# Side-chain replacements in a nanobody against 5-formyltetrahydrofolate cyclo-ligase

The target is 5-formyltetrahydrofolate cyclo-ligase from Acetobacter.

Target sequence: MTHSRELPETTGRKRDARLLMKQRMELADASASEMICDRIHTLLRADSPVRIACVWPMPGEVDLRPLYGRLHKGGWQILLPETPPKGSPLLFRQWGPDSLMREGRFGTVYPDGPIDVPDLILVPMLAFDRRGYRLGYGGGYYDRTLASLPDARAIGYACSVQEVNDIPVGPFDVPLPVIVTEKENITPADGSVL

Starting nanobody, numbered sequentially: QVQLQESGGGLVQAGGSLRLSCAASGTTSGILITGWYRQAPGKERELVASILSTGGAAYADSVKGRFTISRDNAKNTVYLQMNSLKPEDTAVYYCAVLYLDDDDDGELYAYWGQGTQVTVSS

Folding the sequences together gives this model.
Amino acid sequence: MTHSRELPETTGRKRDARLLMKQRMELADASASEMICDRIHTLLRADSPVRIACVWPMPGEVDLRPLYGRLHKGGWQILLPETPPKGSPLLFRQWGPDSLMREGRFGTVYPDGPIDVPDLILVPMLAFDRRGYRLGYGGGYYDRTLASLPDARAIGYACSVQEVNDIPVGPFDVPLPVIVTEKENITPADGSVL
Amino acid sequence: QVQLQESGGGLVQAGGSLRLSCAASGTTSGILITGWYRQAPGKERELVASILSTGGAAYADSVKGRFTISRDNAKNTVYLQMNSLKPEDTAVYYCAVLYLDDDDDGELYAYWGQGTQVTVSS
Repeated sequence: MTHSRELPETTGRKRDARLLMKQRMELADASASEMICDRIHTLLRADSPVRIACVWPMPGEVDLRPLYGRLHKGGWQILLPETPPKGSPLLFRQWGPDSLMREGRFGTVYPDGPIDVPDLILVPMLAFDRRGYRLGYGGGYYDRTLASLPDARAIGYACSVQEVNDIPVGPFDVPLPVIVTEKENITPADGSVL
Repeated sequence: QVQLQESGGGLVQAGGSLRLSCAASGTTSGILITGWYRQAPGKERELVASILSTGGAAYADSVKGRFTISRDNAKNTVYLQMNSLKPEDTAVYYCAVLYLDDDDDGELYAYWGQGTQVTVSS
């Protein structure tokens, strides 16, 4: 981590990065989020309800919020992340339809519920490949979170337009066991279990 | 820290072709997306085409079938081949990259080139 990221030109570059991501995501099918919700719901149909870490979307991101209402009615405990200072894994807080939402770091929002630990984690991404490797939105939070919760089951999700041929892989990167898109559920051949 | 050098702009008659180049230097391994943007006088800057570091290309509807984005990884260069140019393609064209800074724990930054003028005469 560096101390220089608070310079005015650095702030402008971060704002522009969000714009570039939004513009590319606008090429996705307008119904992609609904189709991803349906596929994840189907994938979880045989499971007993547990604590599931979900994501509150930024504008232009895949929006799974319709799924969260259905899971909540089905007895699932929805958790949403609170983004701590860099270097830490995400904190997760209980969410329900009546939760008050607070503003957090980087324009995120989080509920005011108690902190809890997920059994299952929905993992967002900027890009992925068919091997199950992903590129996050920044900060390394999901990498640290997955490392800190090795027993938690992970399900990645993305629009199909976010698929690339090869993600750069470091020595400690672990592929996701499944990535759900609006077109298919991708289960990489190496069968990695988180 | 990434520096971008655009080239290949100029004056061309309608129906003609130009090839823009965006050469990246510095720490280029963090580049995730390279895009070409354009801004005509009095208009907002718009995405024309983008390419992921590993090959996936996307295009604005206004240029599909006429423009092709490509990359040469050995040269750290992204190209925009512009065919069948129209006067409405007249704009300053900018190269931009979405950059992942591993030193900043995966923070994302945009870097822009200075722009190159494309003028299409009727």

All structures and effects on binding are a prediction model's presumably reasonable guesses, not measurements.

1. The first mutant replaces I with L at position 33 in CDR1 and T with V at position 54 in CDR2. Predicted affinity is much higher, and it becomes the baseline. Binder residue 33 lies against target R24 either way. Binder T54 touched only target V164, whereas valine also reaches L135 and P168. Exchanging a hydroxyl for a methyl plausibly suits this nonpolar patch, although the two replacements are not tested separately.

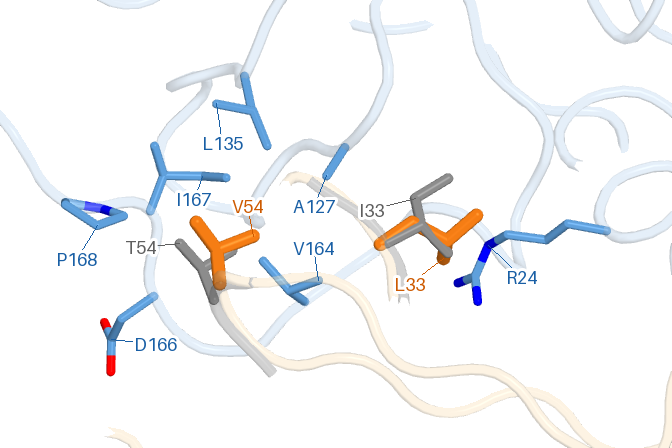
T to V at position 54 and I to L at position 33, with the old binder overlaid on the new pose, show old side chains in gray, new ones in orange and target residues, including R24, L135, V164 and P168, in blue. Dashes in these pictures mark polar contacts in a single prediction; only those that persist from model to model count as bonds in the text.

2. Y to E at position 59 in CDR2, with L to F at position 108 in CDR3, scores level with the baseline, which is retained. Binder residue 59 only grazes target L27 in either form. Residue 108 trades target M21 for Y137, perhaps an even exchange of nonpolar contacts.

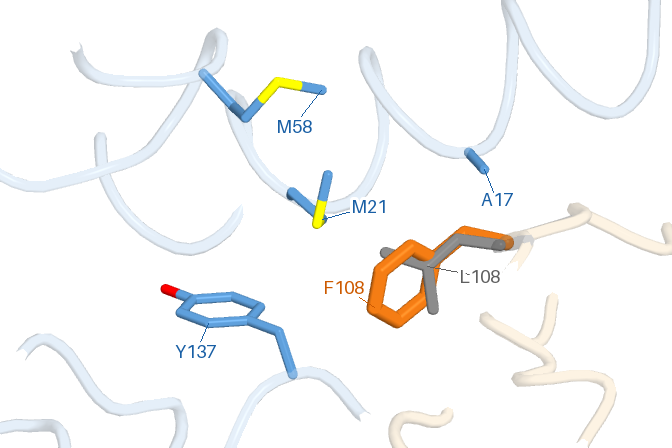
L to F at position 108 is shown with target A17, M21 and Y137.

3. Replacing L with R at position 98 and G with N at position 106, both in CDR3, gives a far poorer predicted binder. Binder N106 gains contact with target F106, but R98 keeps only M21 of the target pair A17 and M21 that leucine covered. Binder Y109 and Y111 also lose target R13. A charged side chain probably suits this nonpolar helix face badly.

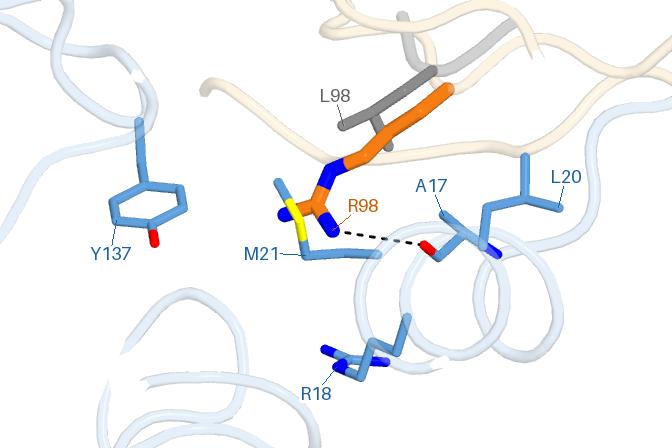
L to R at position 98 is shown with target A17, L20 and M21.

4. G to M at position 55 in CDR2 and Y to F at position 109 in CDR3 are together expected to reduce affinity. Binder F109 preserves tyrosine's contacts with target T10, R13 and K14, while M55 finds no lasting partner. The pose shifts, and binder L32 and L52 leave target L126. Bulk in place of glycine, which lay just beside target V164, may disturb the loop.

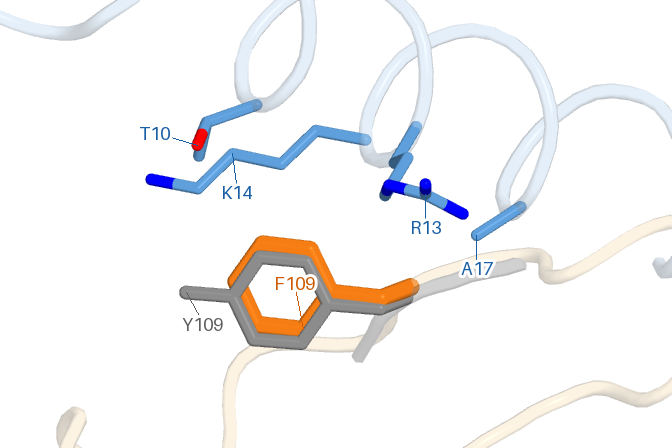
Y to F at position 109 is shown with target T10, R13 and K14, the old binder overlaid on the new pose.

5. A mutant with I to W at position 51 and G to V at position 55, both in CDR2, scores far below the baseline. Binder W51 loses isoleucine's marginal contact with target R24, and V55 meets target E163. Again the nanobody moves and lets go of target L126, suggesting that this loop accommodates extra bulk poorly at one or both positions.

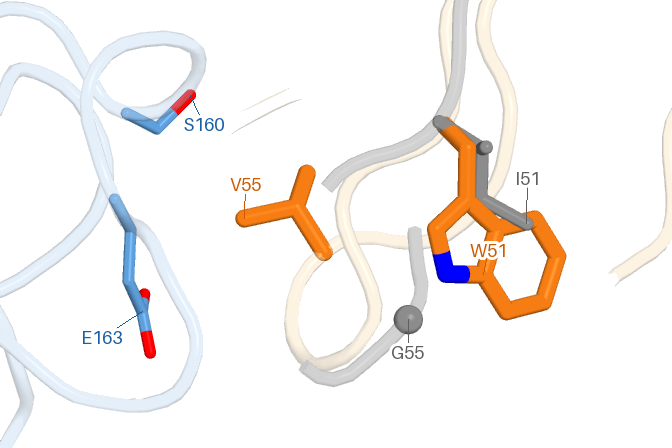
G to V at position 55 and I to W at position 51 are shown with target S160 and E163, the old binder overlaid on the new pose.

6. With A to M at position 58 in CDR2 and D to G at position 105 in CDR3, predicted affinity is higher, and both replacements enter the baseline. Binder A58 reached only target L27; the long, flexible methionine adds R24 and V161. Residue 105 hardly meets the target in either form, so better packing at 58 is the likelier explanation.

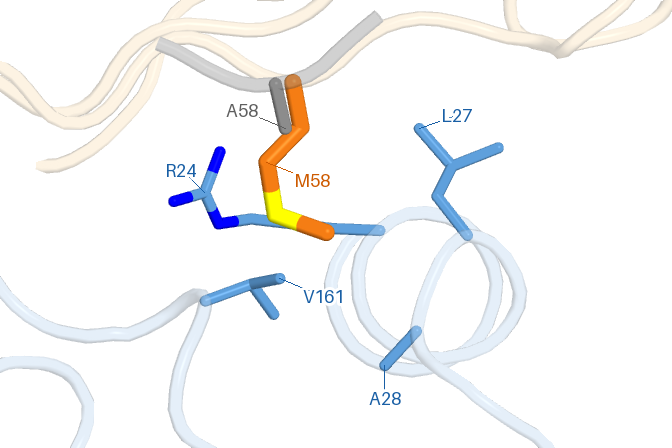
A to M at position 58 is shown with target R24, L27 and V161.

7. The mutant carrying L to Y at position 32 in CDR1 and S to A at position 50 in CDR2 is far inferior by the score. Binder Y32 keeps leucine's contact with target L126, hydrogen bonds to its backbone and adds L135. Alanine, however, lacks the hydroxyl that bonded binder S50 to target R24, and binder L52 and G56 lose that arginine too. Disruption around R24 may outweigh tyrosine's gains.

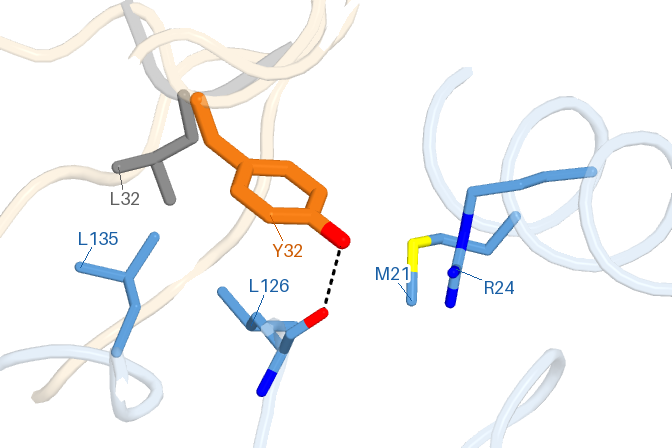
L to Y at position 32 is shown with target R24, L126 and L135.

8. M to A at position 58, with L to Y at position 108, lowers predicted affinity. Binder Y108 lies against target M21 and hydrogen bonds to the Y137 backbone, where leucine made only glancing contacts. Binder A58 gives up target R24 and V161, which supports the earlier inference that methionine's reach matters.

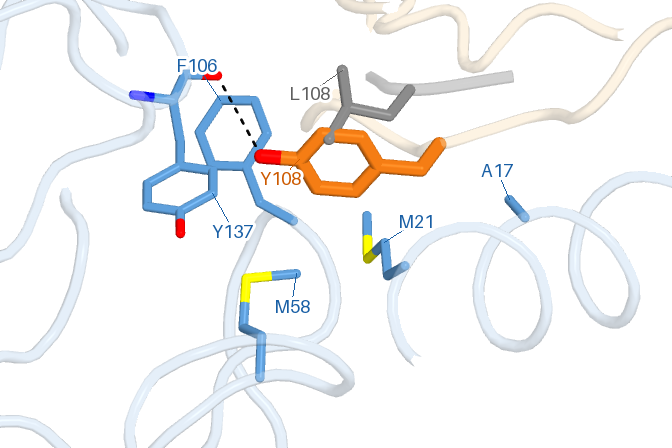
L to Y at position 108 is shown with target A17, M21 and Y137.

9. Replacing S with M at position 50 and I with Y at position 51 is expected to reduce affinity greatly. Binder M50 touches target R24 without serine's hydrogen bond, and Y51 makes no stable contact. The pose shifts, and binder G56 and M58 lose R24. Both mutants lacking the serine thus unsettle this cluster, though each carries a second replacement.

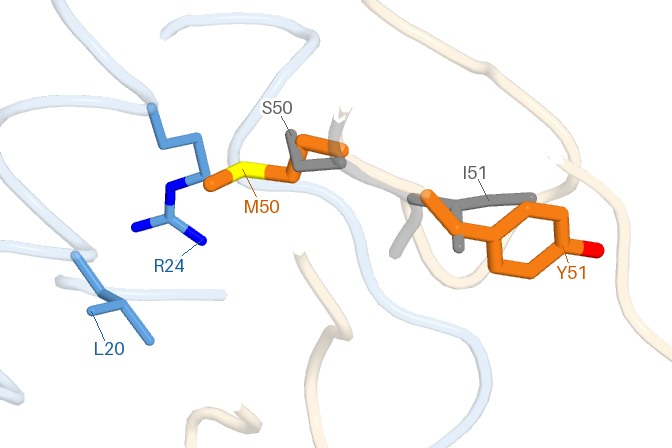
S to M at position 50 and I to Y at position 51 are shown with target L20 and R24, the old binder overlaid on the new pose.

10. L to I at position 33, combined with L to Q at position 108, yields a better predicted binder and a new baseline. The restored binder I33 contacts target M21 as well as R24. Binder Q108 replaces leucine's loose contacts with a hydrogen bond to the target Y137 backbone. Either may help; Y108 made such a bond in an inferior mutant, so the bond alone guarantees nothing.

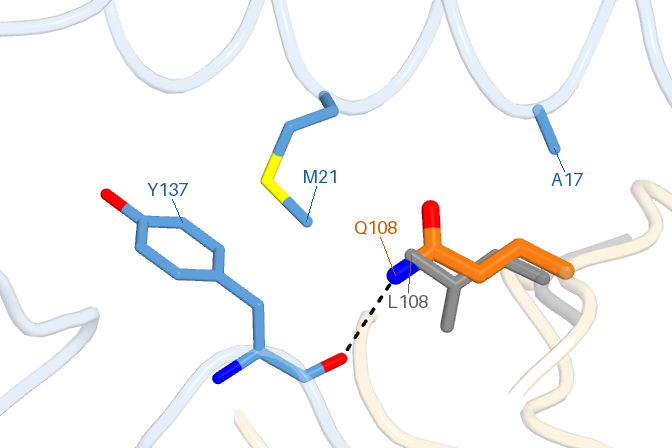
L to Q at position 108 is shown with target A17, M21 and Y137.

11. The mutant with L to W at position 32 and L to F at position 98 scores below the baseline. Binder F98 retains leucine's contacts with target A17, L20 and M21, but W32 loses target L126 and L135. The pose shifts, and binder I33 leaves target M21 and R24. Tryptophan may be too large for the leucine's place.

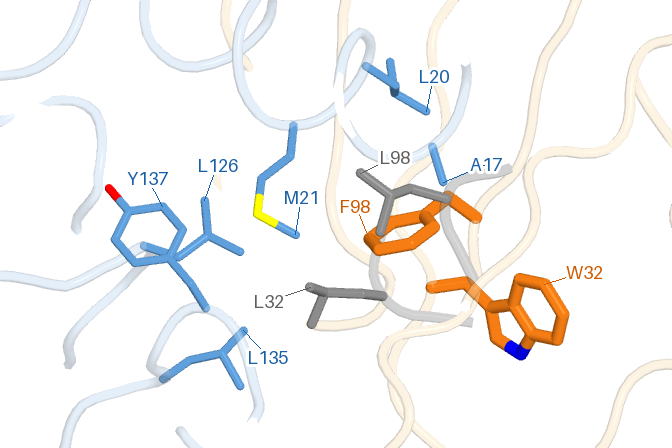
L to F at position 98 and L to W at position 32 are shown with target A17, L20, M21, L126 and L135.

12. Predicted affinity is much lower after M to I at position 58 and A to E at position 110 in CDR3. The shorter binder I58 loses target Q162. Binder E110 forms a salt bridge with target R13 but gives up alanine's packing against D16 and A17, while binder Y109 loses target T10 and R13. The salt bridge apparently cannot compensate, and the nearby target D16 may repel glutamate.

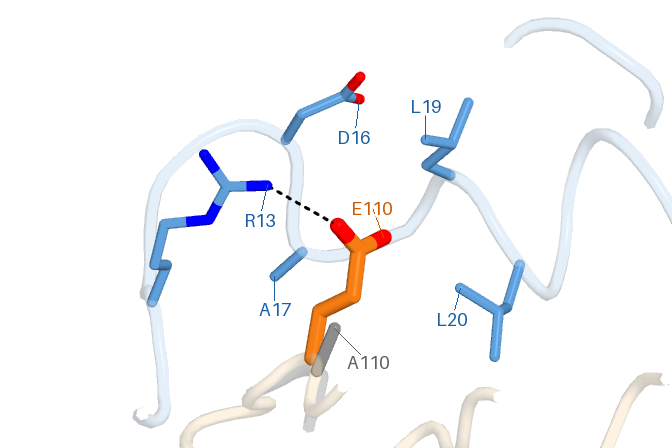
A to E at position 110 is shown with target R13, D16, A17 and L20.

13. V to T at position 54 and Q to L at position 108 give a mutant far inferior by the score. Binder T54 keeps target V164 and adds N165, but loses L135 and P168. Binder L108 touches target L135 yet cannot make glutamine's hydrogen bond to Y137. This agrees with the earlier gains, without separating the two positions.

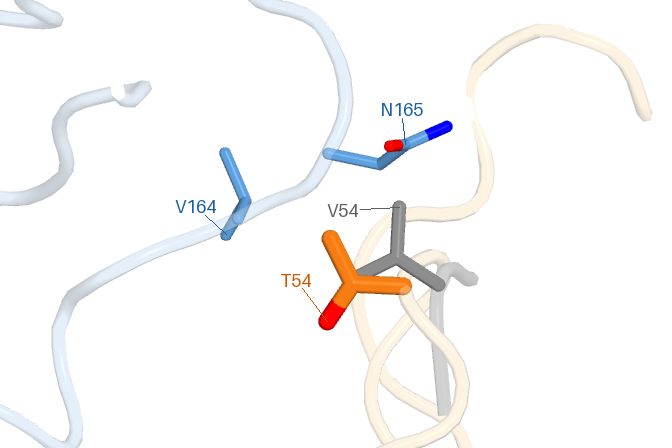
V to T at position 54 is shown with target V164 and N165, the old binder overlaid on the new pose.

14. L to V at position 100 and D to E at position 102, both in CDR3, are expected to enhance affinity and join the baseline. Binder V100 touches target G138 as leucine did. Binder D102 formed a salt bridge with target K86, whereas the longer glutamate hydrogen bonds to the G139 backbone. Binder L32 also gains target Y137, and L52 gains L135, so the benefit may be partly indirect.

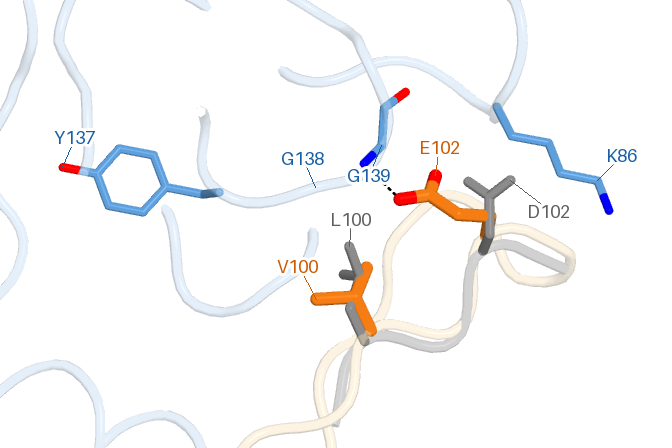
L to V at position 100 and D to E at position 102 are shown with target K86, G138 and G139.

15. L to R at position 52 in CDR2, with D to L at position 103 in CDR3, scores far below the baseline. Binder L52 packed against target R24, L126 and L135. Arginine instead pairs with target E163 and brings its positive charge near R24, a probable repulsion. Binder L103 loses the backbone hydrogen bond to target K86. The pose shifts, pulling binder L32 from its nonpolar partners.

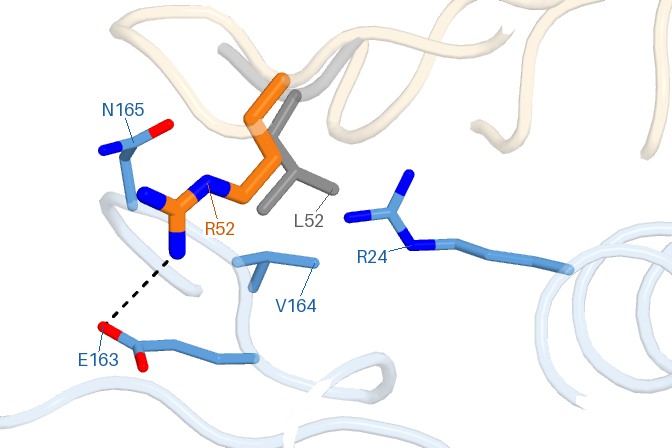
L to R at position 52 is shown with target R24, E163 and V164, the old binder overlaid on the new pose.

16. Replacing L with A at position 32 and A with Y at position 110 makes a much poorer predicted binder. Binder A32 only brushes target L126, where leucine covered L126, L135 and Y137. Binder Y110 keeps target D16, A17 and L20, but its backbone hydrogen bond moves from R13 to G12. Alanine probably leaves a gap, while tyrosine may displace the CDR3 backbone.

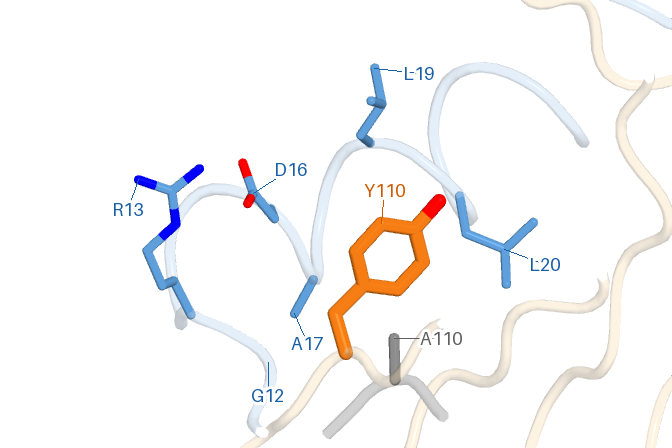
A to Y at position 110 is shown with target G12, R13, D16, A17 and L20.

The best design overall is mutant 14, with predicted affinity far above that of the starting nanobody. It carries V54, M58, V100, E102, G105 and Q108, with position 33 restored to isoleucine.

Final sequence: QVQLQESGGGLVQAGGSLRLSCAASGTTSGILITGWYRQAPGKERELVASILSVGGAMYADSVKGRFTISRDNAKNTVYLQMNSLKPEDTAVYYCAVLYVDEDDGGEQYAYWGQGTQVTVSS

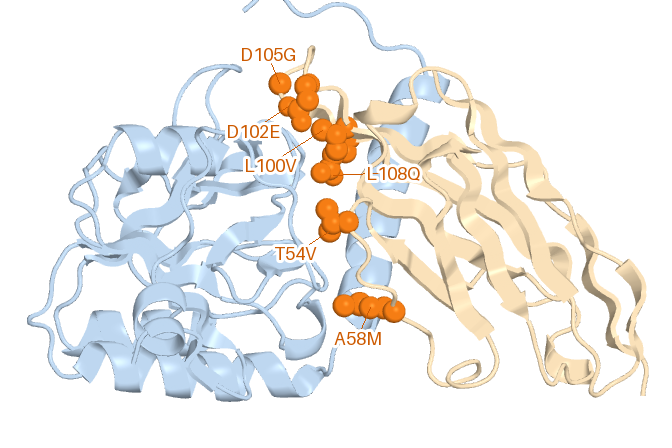
The final complex shows the target in pale blue, the binder in pale orange and side chains that differ from the start as orange spheres.

Although all replacements come in pairs, the predictions favor a consistent pattern. The target's nonpolar patch around L126, L135, V164 and P168 suits medium-sized aliphatic side chains: binder L32, L52 and V54. Target R24 is best served by binder S50 and the G56 backbone as hydrogen-bond partners, with I33 and the long M58 packed alongside.

Along the target helix from T10 to M21, the predictions favor leucine at binder position 98, an aromatic ring at 109 and a small alanine at 110, with framework Y37 and W112 covering target L20. The backbone of the target loop from Y137 to G139 suits polar side chains with reach, binder Q108 and E102.

The predictions disfavor arginine at binder positions 52 and 98, added bulk at 51, 55 and 110, loss of serine at 50, shorter residues at 58, and alanine or large rings at 32. A new salt bridge or hydrogen bond is not expected to help when it costs established packing.